# Fitting a nanobody to a winged helix-turn-helix domain

How can one binder suit an exposed strand, whose backbone offers hydrogen bonds, and a neighbouring helix that mixes oily rings with opposite charges? That is the problem posed by this winged helix-turn-helix domain-containing protein from an unclassified Sphingorhabdus. Every structure and outcome here is computed, with nothing measured in a lab.

Target sequence: MNRLERSVTIHEQTVILTAKEFDLTEMFFKNTDRTLSRHYIMQTIWRTTATLATRTLDMHISRVRAKLDLRSENGFRISTVFGYGYRLELRSKP

Starting nanobody: QVQLQESGGGLVQAGGSLRLSCAASGSISDHIYVGWYRQAPGKQREFVAISFARITAYAGSVKGRFTISRDNAKNTVYLQMNSLEPEDTAVYYCNVSRDRRDYWGQGTQVTVSA

Predicted structure:
């Protein structure tokens, strides 16, 4: 296993995340229902303030959505806040 | 404030098993991030296992050998560690994130001898 890869198990199914995909996932899981700006996410995960790198963020969000949302009945989704950033929303609470 | 109390570390021979426990002073529901991290001497702290909602995630080096679980009624998180190897030697830290605050235990030493 590449040391940069992480295994994620959802209902006994395994999906592989790159290191950046895992870091992004961890960040959202720790900030539920909080809107995170693109700038903040880029600075935290990629350690850059360059606005040209925001397409990298959008691509990683798309990958994380595909890997986690399609495999999960756990009641969350990552929502886009257009012009600003992203938010992990809980669809149902325990 | 959440206070975390870790237990279950110790010395074990390679191939052995340990179960770590982390008692939390506050409620931990399925939508509360809980996890185990470890730090070996001279290395950065690394992710071992996390649980959030119905998702569990494991570092590749421990997949199939370690199992995170939780008992929400007891506000306790567990890490079952099987088939231990000397490379698993580290201080293991419990992590809970709730209300946008990050809480860490003081750590419990796990030492795996050859």
């Amino acid at each position: 296993m590449n040391r940069l890869e992480r295994s994620v198990t959802i209902h006994e199914q395994t999906v592989i995340l790159t290191a950046k995909e895992f870091d992004l996932t961890e960040m959202f899981f720790k900030n539920t229902d909080r809107t995170l700006s693109r700038h903040y996410i880029m600075q935290t995960i990629w350690r850059t303030t360059a606005t040209l790198a925001t397409r990298t963020l959008d691509m990683h969000i798309s990958r994380v959505r595909a890997k986690l949302d399609l495999r999960s009945e756990n009641g969350f989704r990552i929502s886009t806040v257009f012009g600003y950033g992203y938010r992990l929303e809980l669809r149902s609470k325990p | 404030q959440v206070q975390l109390q870790e237990s279950g570390g110790g010395l074990v021979q390679a191939g052995g098993s340990l179960r770590l426990s982390c008692a939390a002073s506050g409620s931990i529901s399925d939508h509360i991030y809980v996890g185990w991290y470890r730090q070996a001497p001279g290395k950065q702290r690394e992710f071992v296992a996390i649980s959030f909602a119905r998702i569990t995630a494991y570092a590749g080096s421990v997949k199939g050998r370690f199992t995170i679980s939780r008992d929400n009624a007891k506000n306790t998180v567990y890490l079952q560690m099987n088939s231990l190897e000397p490379e698993d030697t580290a201080v293991y830290y419990c992590n809970v994130s709730r209300d946008r605050r990050d809480y860490w235990g003081q750590g419990t030493q796990v030492t795996v001898s050859a």

Numbering runs sequentially along each chain, without an antibody scheme. Every replacement is in the nanobody, and each mutant is built on and compared with the current lead, initially the starting design.

## Arg54Leu

Does CDR2 need a charge where Arg54 rests against the target's His11? The leucine mutant ranks about the same, so the lead stays. Leucine keeps that contact, suggesting that the positive charge is dispensable. Elsewhere, binder Glu85 gains a salt bridge to target Arg3, without evident benefit.

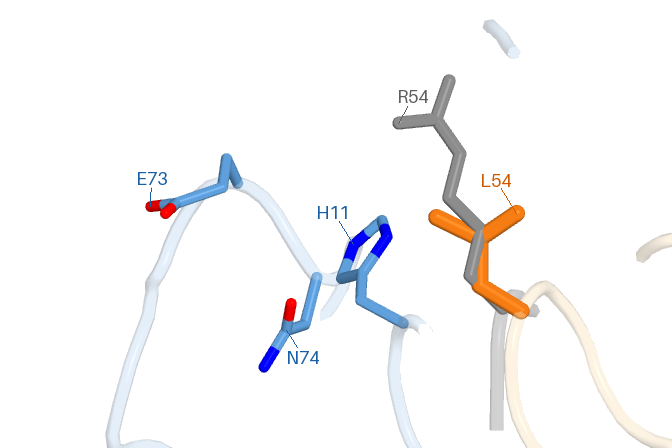
Arg54Leu near target His11, Glu73 and Asn74, with the old side chain gray, the new one orange and target residues blue. Dashes in these pictures mark polar contacts in a single prediction; some don't hold up in repeat predictions, and the text doesn't count them.

## Tyr33Arg

Can arginine replace CDR1's Tyr33, which lies across the target helix at Glu26, Phe29 and Lys30? The change is predicted to destabilize the complex severely, and no reliable binding arrangement emerges. Arginine could in principle pair with the glutamate, but it probably suits the neighbouring ring and lysine poorly.

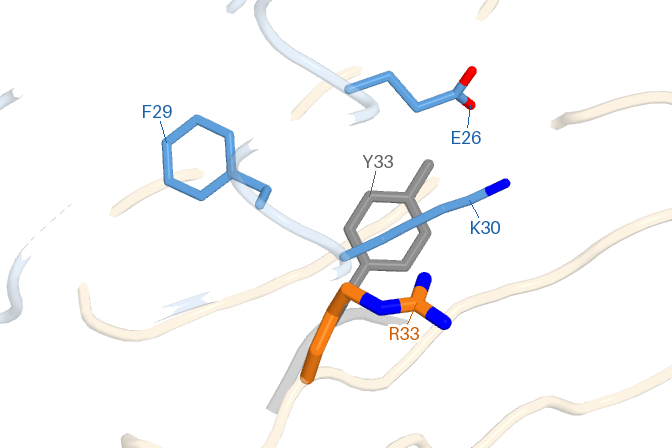
Tyr33Arg beside target Glu26, Phe29 and Lys30.

## His31Arg and Ala57Asp

What if charges replace CDR1's His31, touching target Leu90, and CDR2's Ala57, touching target Val8? This mutant ranks far worse and cannot be placed with confidence. Putting charges against hydrocarbon may cost too much lost hydration, though either replacement could be responsible.

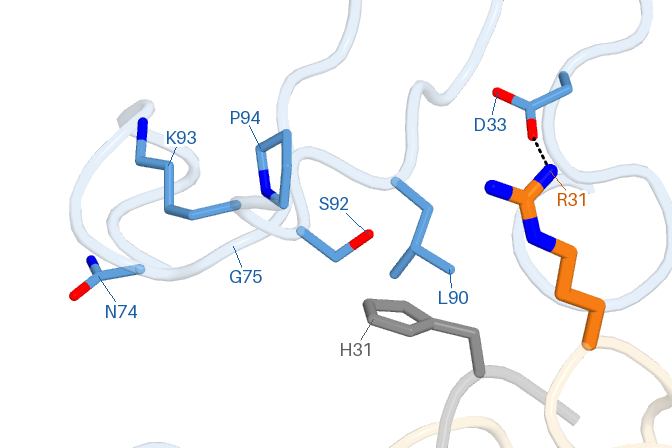
His31Arg with target Asp33, Leu90 and nearby residues.

## Tyr33Ser

Would a hydroxyl alone do the work of Tyr33 against target Glu26, Phe29 and Lys30? Serine ranks much worse, leaving the binding geometry uncertain. It is probably too short to cover the surface that the ring spans.

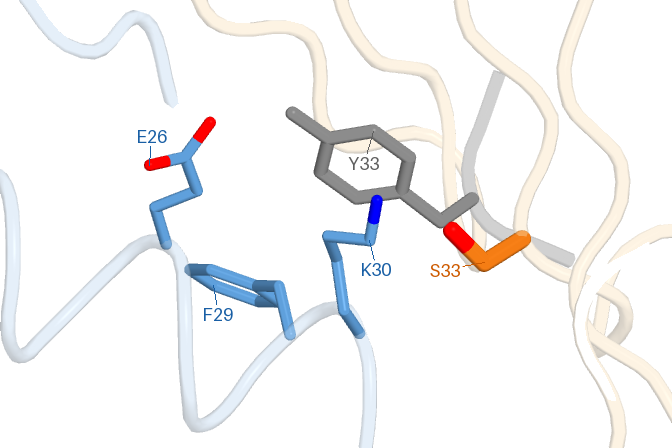
Tyr33Ser next to target Glu26, Phe29 and Lys30.

## Tyr58Glu

How does glutamate fare in place of CDR2's Tyr58, whose backbone hydrogen-bonds to that of target Ser7? The ranking is essentially unchanged, and tyrosine stays. The bond survives, plausibly because it uses main-chain atoms and does not need the ring.

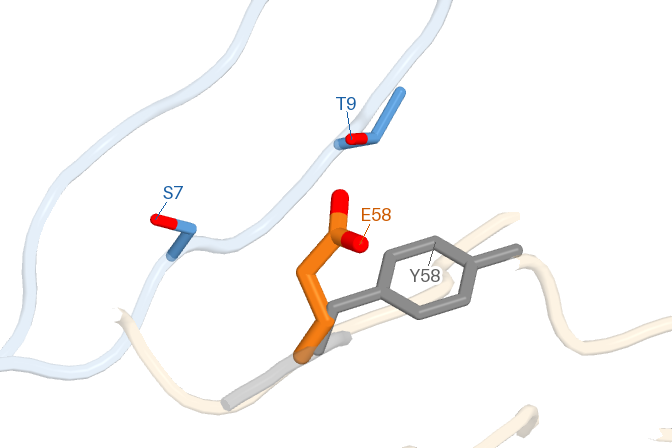
Tyr58Glu alongside target Ser7 and Thr9.

## Arg54Glu and Ser97Thr

What comes of reversing the charge at Arg54, against target His11, while adding a methyl group to CDR3's Ser97, against target Lys30? The pair is predicted to stabilize the complex, and both replacements enter the current lead.

Glu54 keeps the histidine contact, Thr97 adds a hydrogen bond to the lysine, and binder Arg100 gains one to the backbone of target Thr32. Threonine's branch may hold its hydroxyl in a useful orientation, but neither replacement can be credited alone.

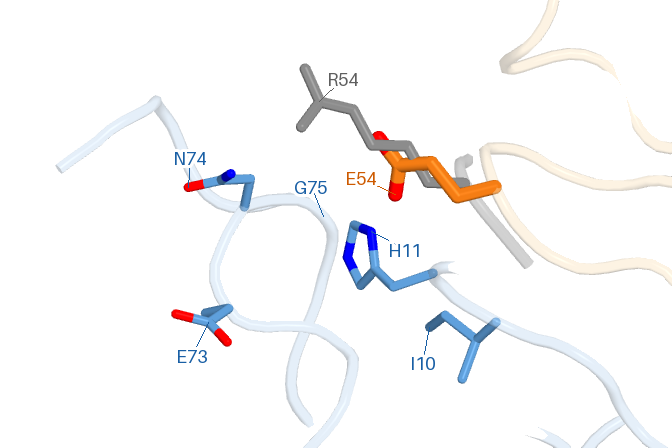
Arg54Glu near target Ile10, His11 and Asn74.

## Arg100Tyr and Asp102Tyr

Could two tyrosines serve in CDR3? Arg100 touches target Arg34 and bonds to the backbone of target Thr32, while Asp102 forms a salt bridge with target Lys30. The mutant ranks far below the current lead, with no dependable placement. Losing the salt bridge is a plausible cause, although both positions change together.

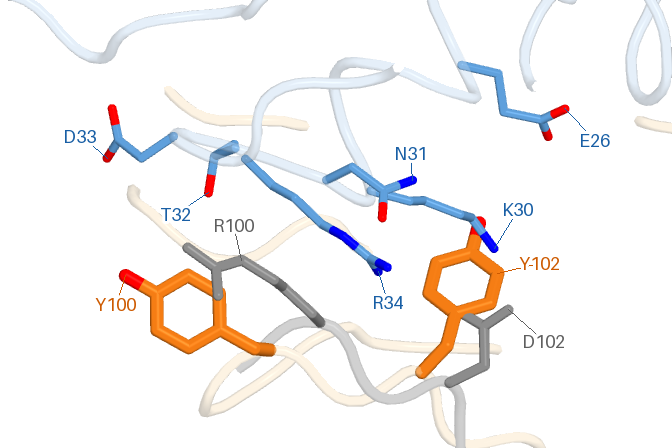
Arg100Tyr and Asp102Tyr overlaid on the earlier design's pose, near target Lys30, Thr32 and Arg34.

## Tyr33Arg with Glu54 and Thr97 present

Does arginine behave differently in this lead, where Tyr33 hydrogen-bonds to target Glu26 and leans on target Phe29 and Lys30? Again the predicted destabilization is large and the arrangement unresolved. The changes elsewhere apparently cannot make up for the missing ring.

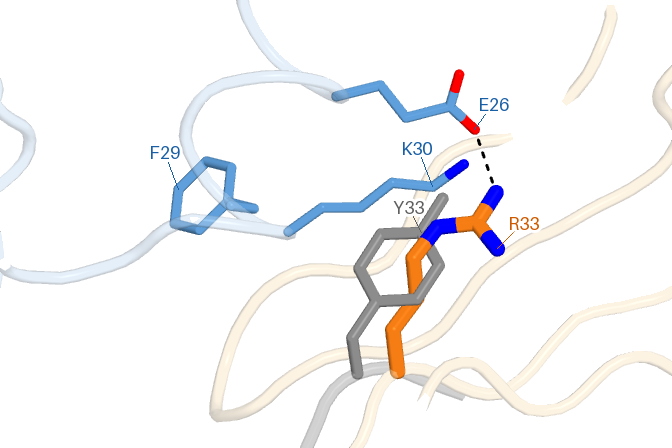
Tyr33Arg with target Glu26, Phe29 and Lys30.

## Tyr58Ser

Can a small residue maintain Tyr58's backbone bond to target Ser7? This mutant ranks worse. Ser58 only grazes its partner, and binder Lys63 loses both its contact with target Met1 and its hydrogen bond to target Ser7. Since glutamate was tolerated in the starting design, a longer side chain may help keep this segment seated.

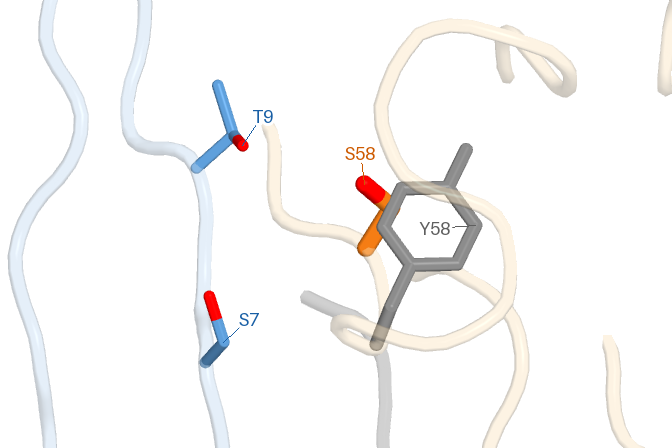
Tyr58Ser beside target Ser7 and Thr9.

## Asp102Ser

Is a neutral hydroxyl enough where Asp102 pairs with target Lys30? The replacement is predicted to destabilize the complex greatly. Serine hardly reaches the lysine, and binder Thr97 loses its hydrogen bond to it. Farther away, binder Ser61 and Lys63 part from target Arg3 and Met1, respectively. The salt bridge may therefore steady more than its immediate surroundings.

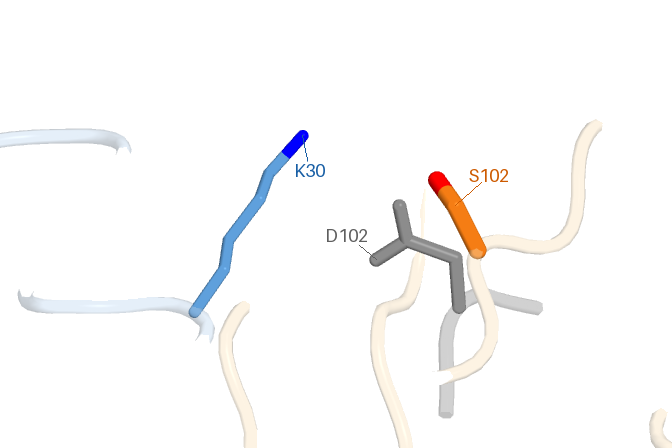
Asp102Ser opposite target Lys30.

## Tyr33Ile and Glu54Thr

How do branched side chains suit the sites of Tyr33, on target Glu26, Phe29 and Lys30, and Glu54, on target His11? The mutant ranks far worse and has no trustworthy modelled arrangement. Position 54 has accepted quite different residues, so suspicion falls on losing the tyrosine, without proof.

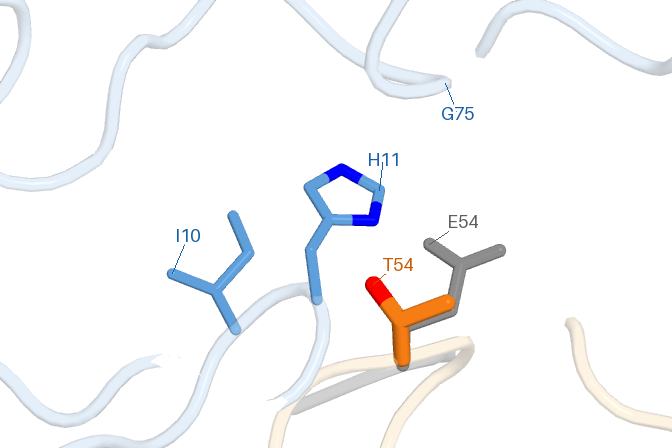
Glu54Thr near target Ile10, His11 and Gly75.

## Tyr33Leu and Asp102Gln

Can leucine stand in for Tyr33 on the target's Glu26, Phe29 and Lys30 while glutamine takes over from Asp102, that lysine's salt-bridge partner? Together they are predicted to destabilize the complex sharply, leaving its geometry in doubt. Leucine lacks the hydroxyl and glutamine the charge, and either loss might suffice.

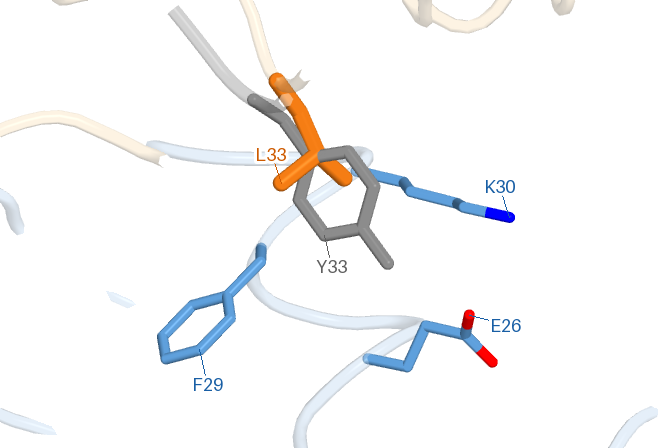
Tyr33Leu against target Glu26, Phe29 and Lys30.

## Asp102Tyr

What does tyrosine do at Asp102, opposite target Lys30, when binder Arg100 is left alone? It ranks much worse, with no convincing fit to the target. This replacement is thus sufficient for a large loss and, like serine, points to a need for negative charge here.

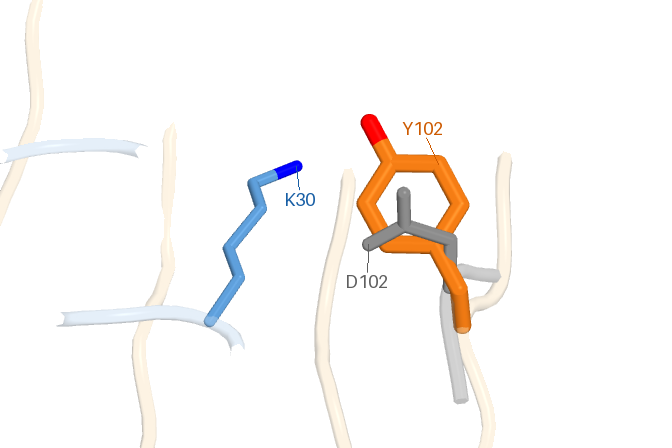
Asp102Tyr superimposed on the earlier design's pose, facing target Lys30.

## Ile50Phe

Is there room for a ring where CDR2's Ile50 meets target Phe22 and Phe29? Phenylalanine ranks better and joins Glu54 and Thr97 in the current lead.

Phe50 touches only Phe22 of that pair, while binder Ala59 gains contact with target Arg6. The gain comes despite binder Arg100 sitting near the like charge of target Arg34. A snug meeting of two aromatic rings may be worth more than isoleucine's divided contact.

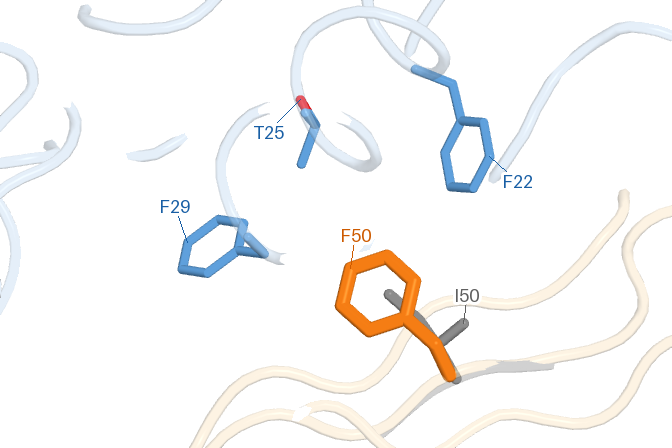
Ile50Phe among target Phe22, Thr25 and Phe29.

## His31Leu and Ala57Val

Would more hydrocarbon suit His31, beside target Leu90, and Ala57, beside target Val8? The mutant ranks below the current lead. Val57 keeps its partner and also reaches target Phe22, but Leu31 finds no lasting contact. The loss at 31 or crowding at 57 could explain the result.

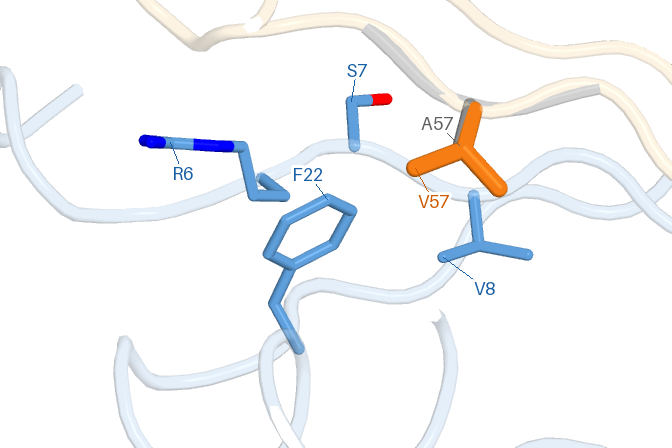
Ala57Val near target Arg6, Ser7, Val8 and Phe22.

## Phe50Leu and Arg100Asp

What happens when leucine replaces Phe50, on target Phe22, and aspartate replaces Arg100, close to target Arg34? The combination is predicted to destabilize the complex.

Leu50 touches target Phe22 and Phe29, as isoleucine did. Asp100 removes the like-charge pairing and touches the arginine without forming a salt bridge. Binder Thr97 loses its bond to target Lys30, and binder Lys63 leaves target Met1. Giving up the ring may outweigh any electrostatic relief, though the effects are not separated.

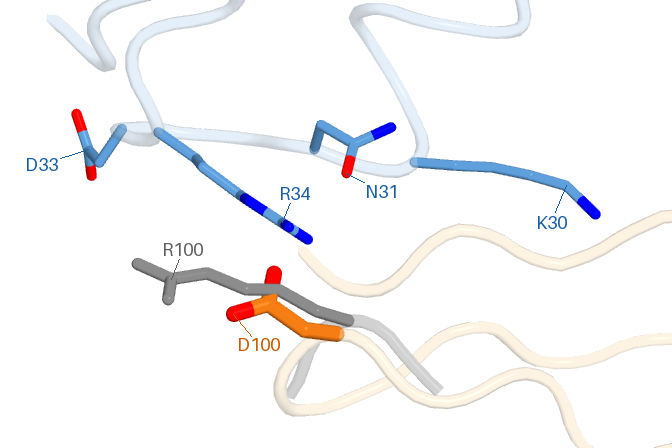
Arg100Asp with target Lys30, Asp33 and Arg34.

## Glu54Arg and Thr56Lys

Does CDR2 welcome two positive charges? In the current lead, Glu54 touches target Ile10 and hydrogen-bonds to target His11, while Thr56 pairs backbones with target Thr9. This mutant ranks worse.

Lys56 keeps the backbone bond. Arg54 bonds to the histidine and the backbones of target Asp69 and Asn74, and also touches target Phe76. Binder Phe50 gains target Phe29, but binder Phe52, Ala57 and Ala59 lose target Leu90, Val8 and Arg6, respectively. The loop may be shifting at the expense of its fit, through either replacement.

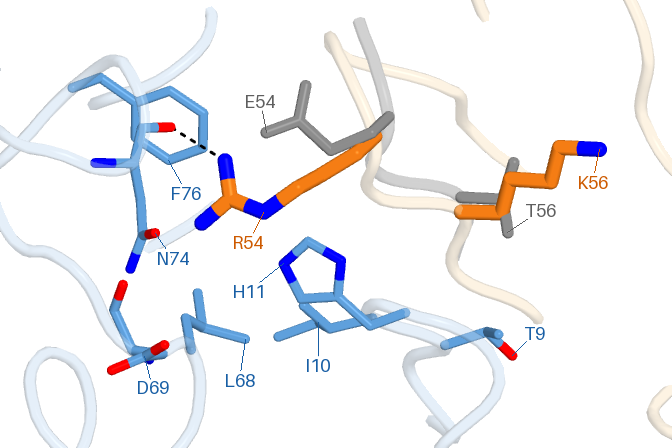
Glu54Arg and Thr56Lys near target Thr9, His11, Asp69, Asn74 and Phe76.

## What this target asks of a binder

The best design carries Ile50Phe, Arg54Glu and Ser97Thr. It ranks far better than the start, and its predicted interface is confident.

Final nanobody: QVQLQESGGGLVQAGGSLRLSCAASGSISDHIYVGWYRQAPGKQREFVAFSFAEITAYAGSVKGRFTISRDNAKNTVYLQMNSLEPEDTAVYYCNVTRDRRDYWGQGTQVTVSA

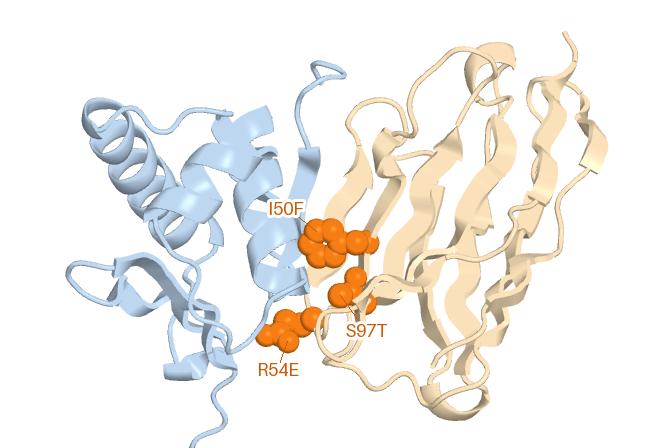
The final complex, with the target pale blue, the binder pale orange and side chains that differ from the start as orange spheres.

The predictions favor a binder that surrounds the target's Lys30, with a negative charge at 102, hydrogen bonds from Asn95 and Thr97, and Tyr33's ring alongside. Binder Tyr37 supplies a hydrogen bond to target Glu26. Nearby, the modelled interface covers target Phe22 with binder Phe47 and Phe50, and target Phe29 with binder Phe52 and Ile55. Position 50 does better aromatic than as isoleucine.

Along the target's exposed strand and the loop before it, binder positions 56, 58 and 60 pair backbones with Thr9, Ser7 and Glu5. Tyrosine or glutamate serves at binder position 58, while 54 is fairly permissive, with glutamate favored in combination with Thr97. His31 and Ala57 are best retained on the evidence of paired changes.

Above all, the predictions argue against replacing Tyr33 or neutralizing Asp102. They also discourage serine at 58, and chasing extra contacts at one position while its neighbours lose theirs.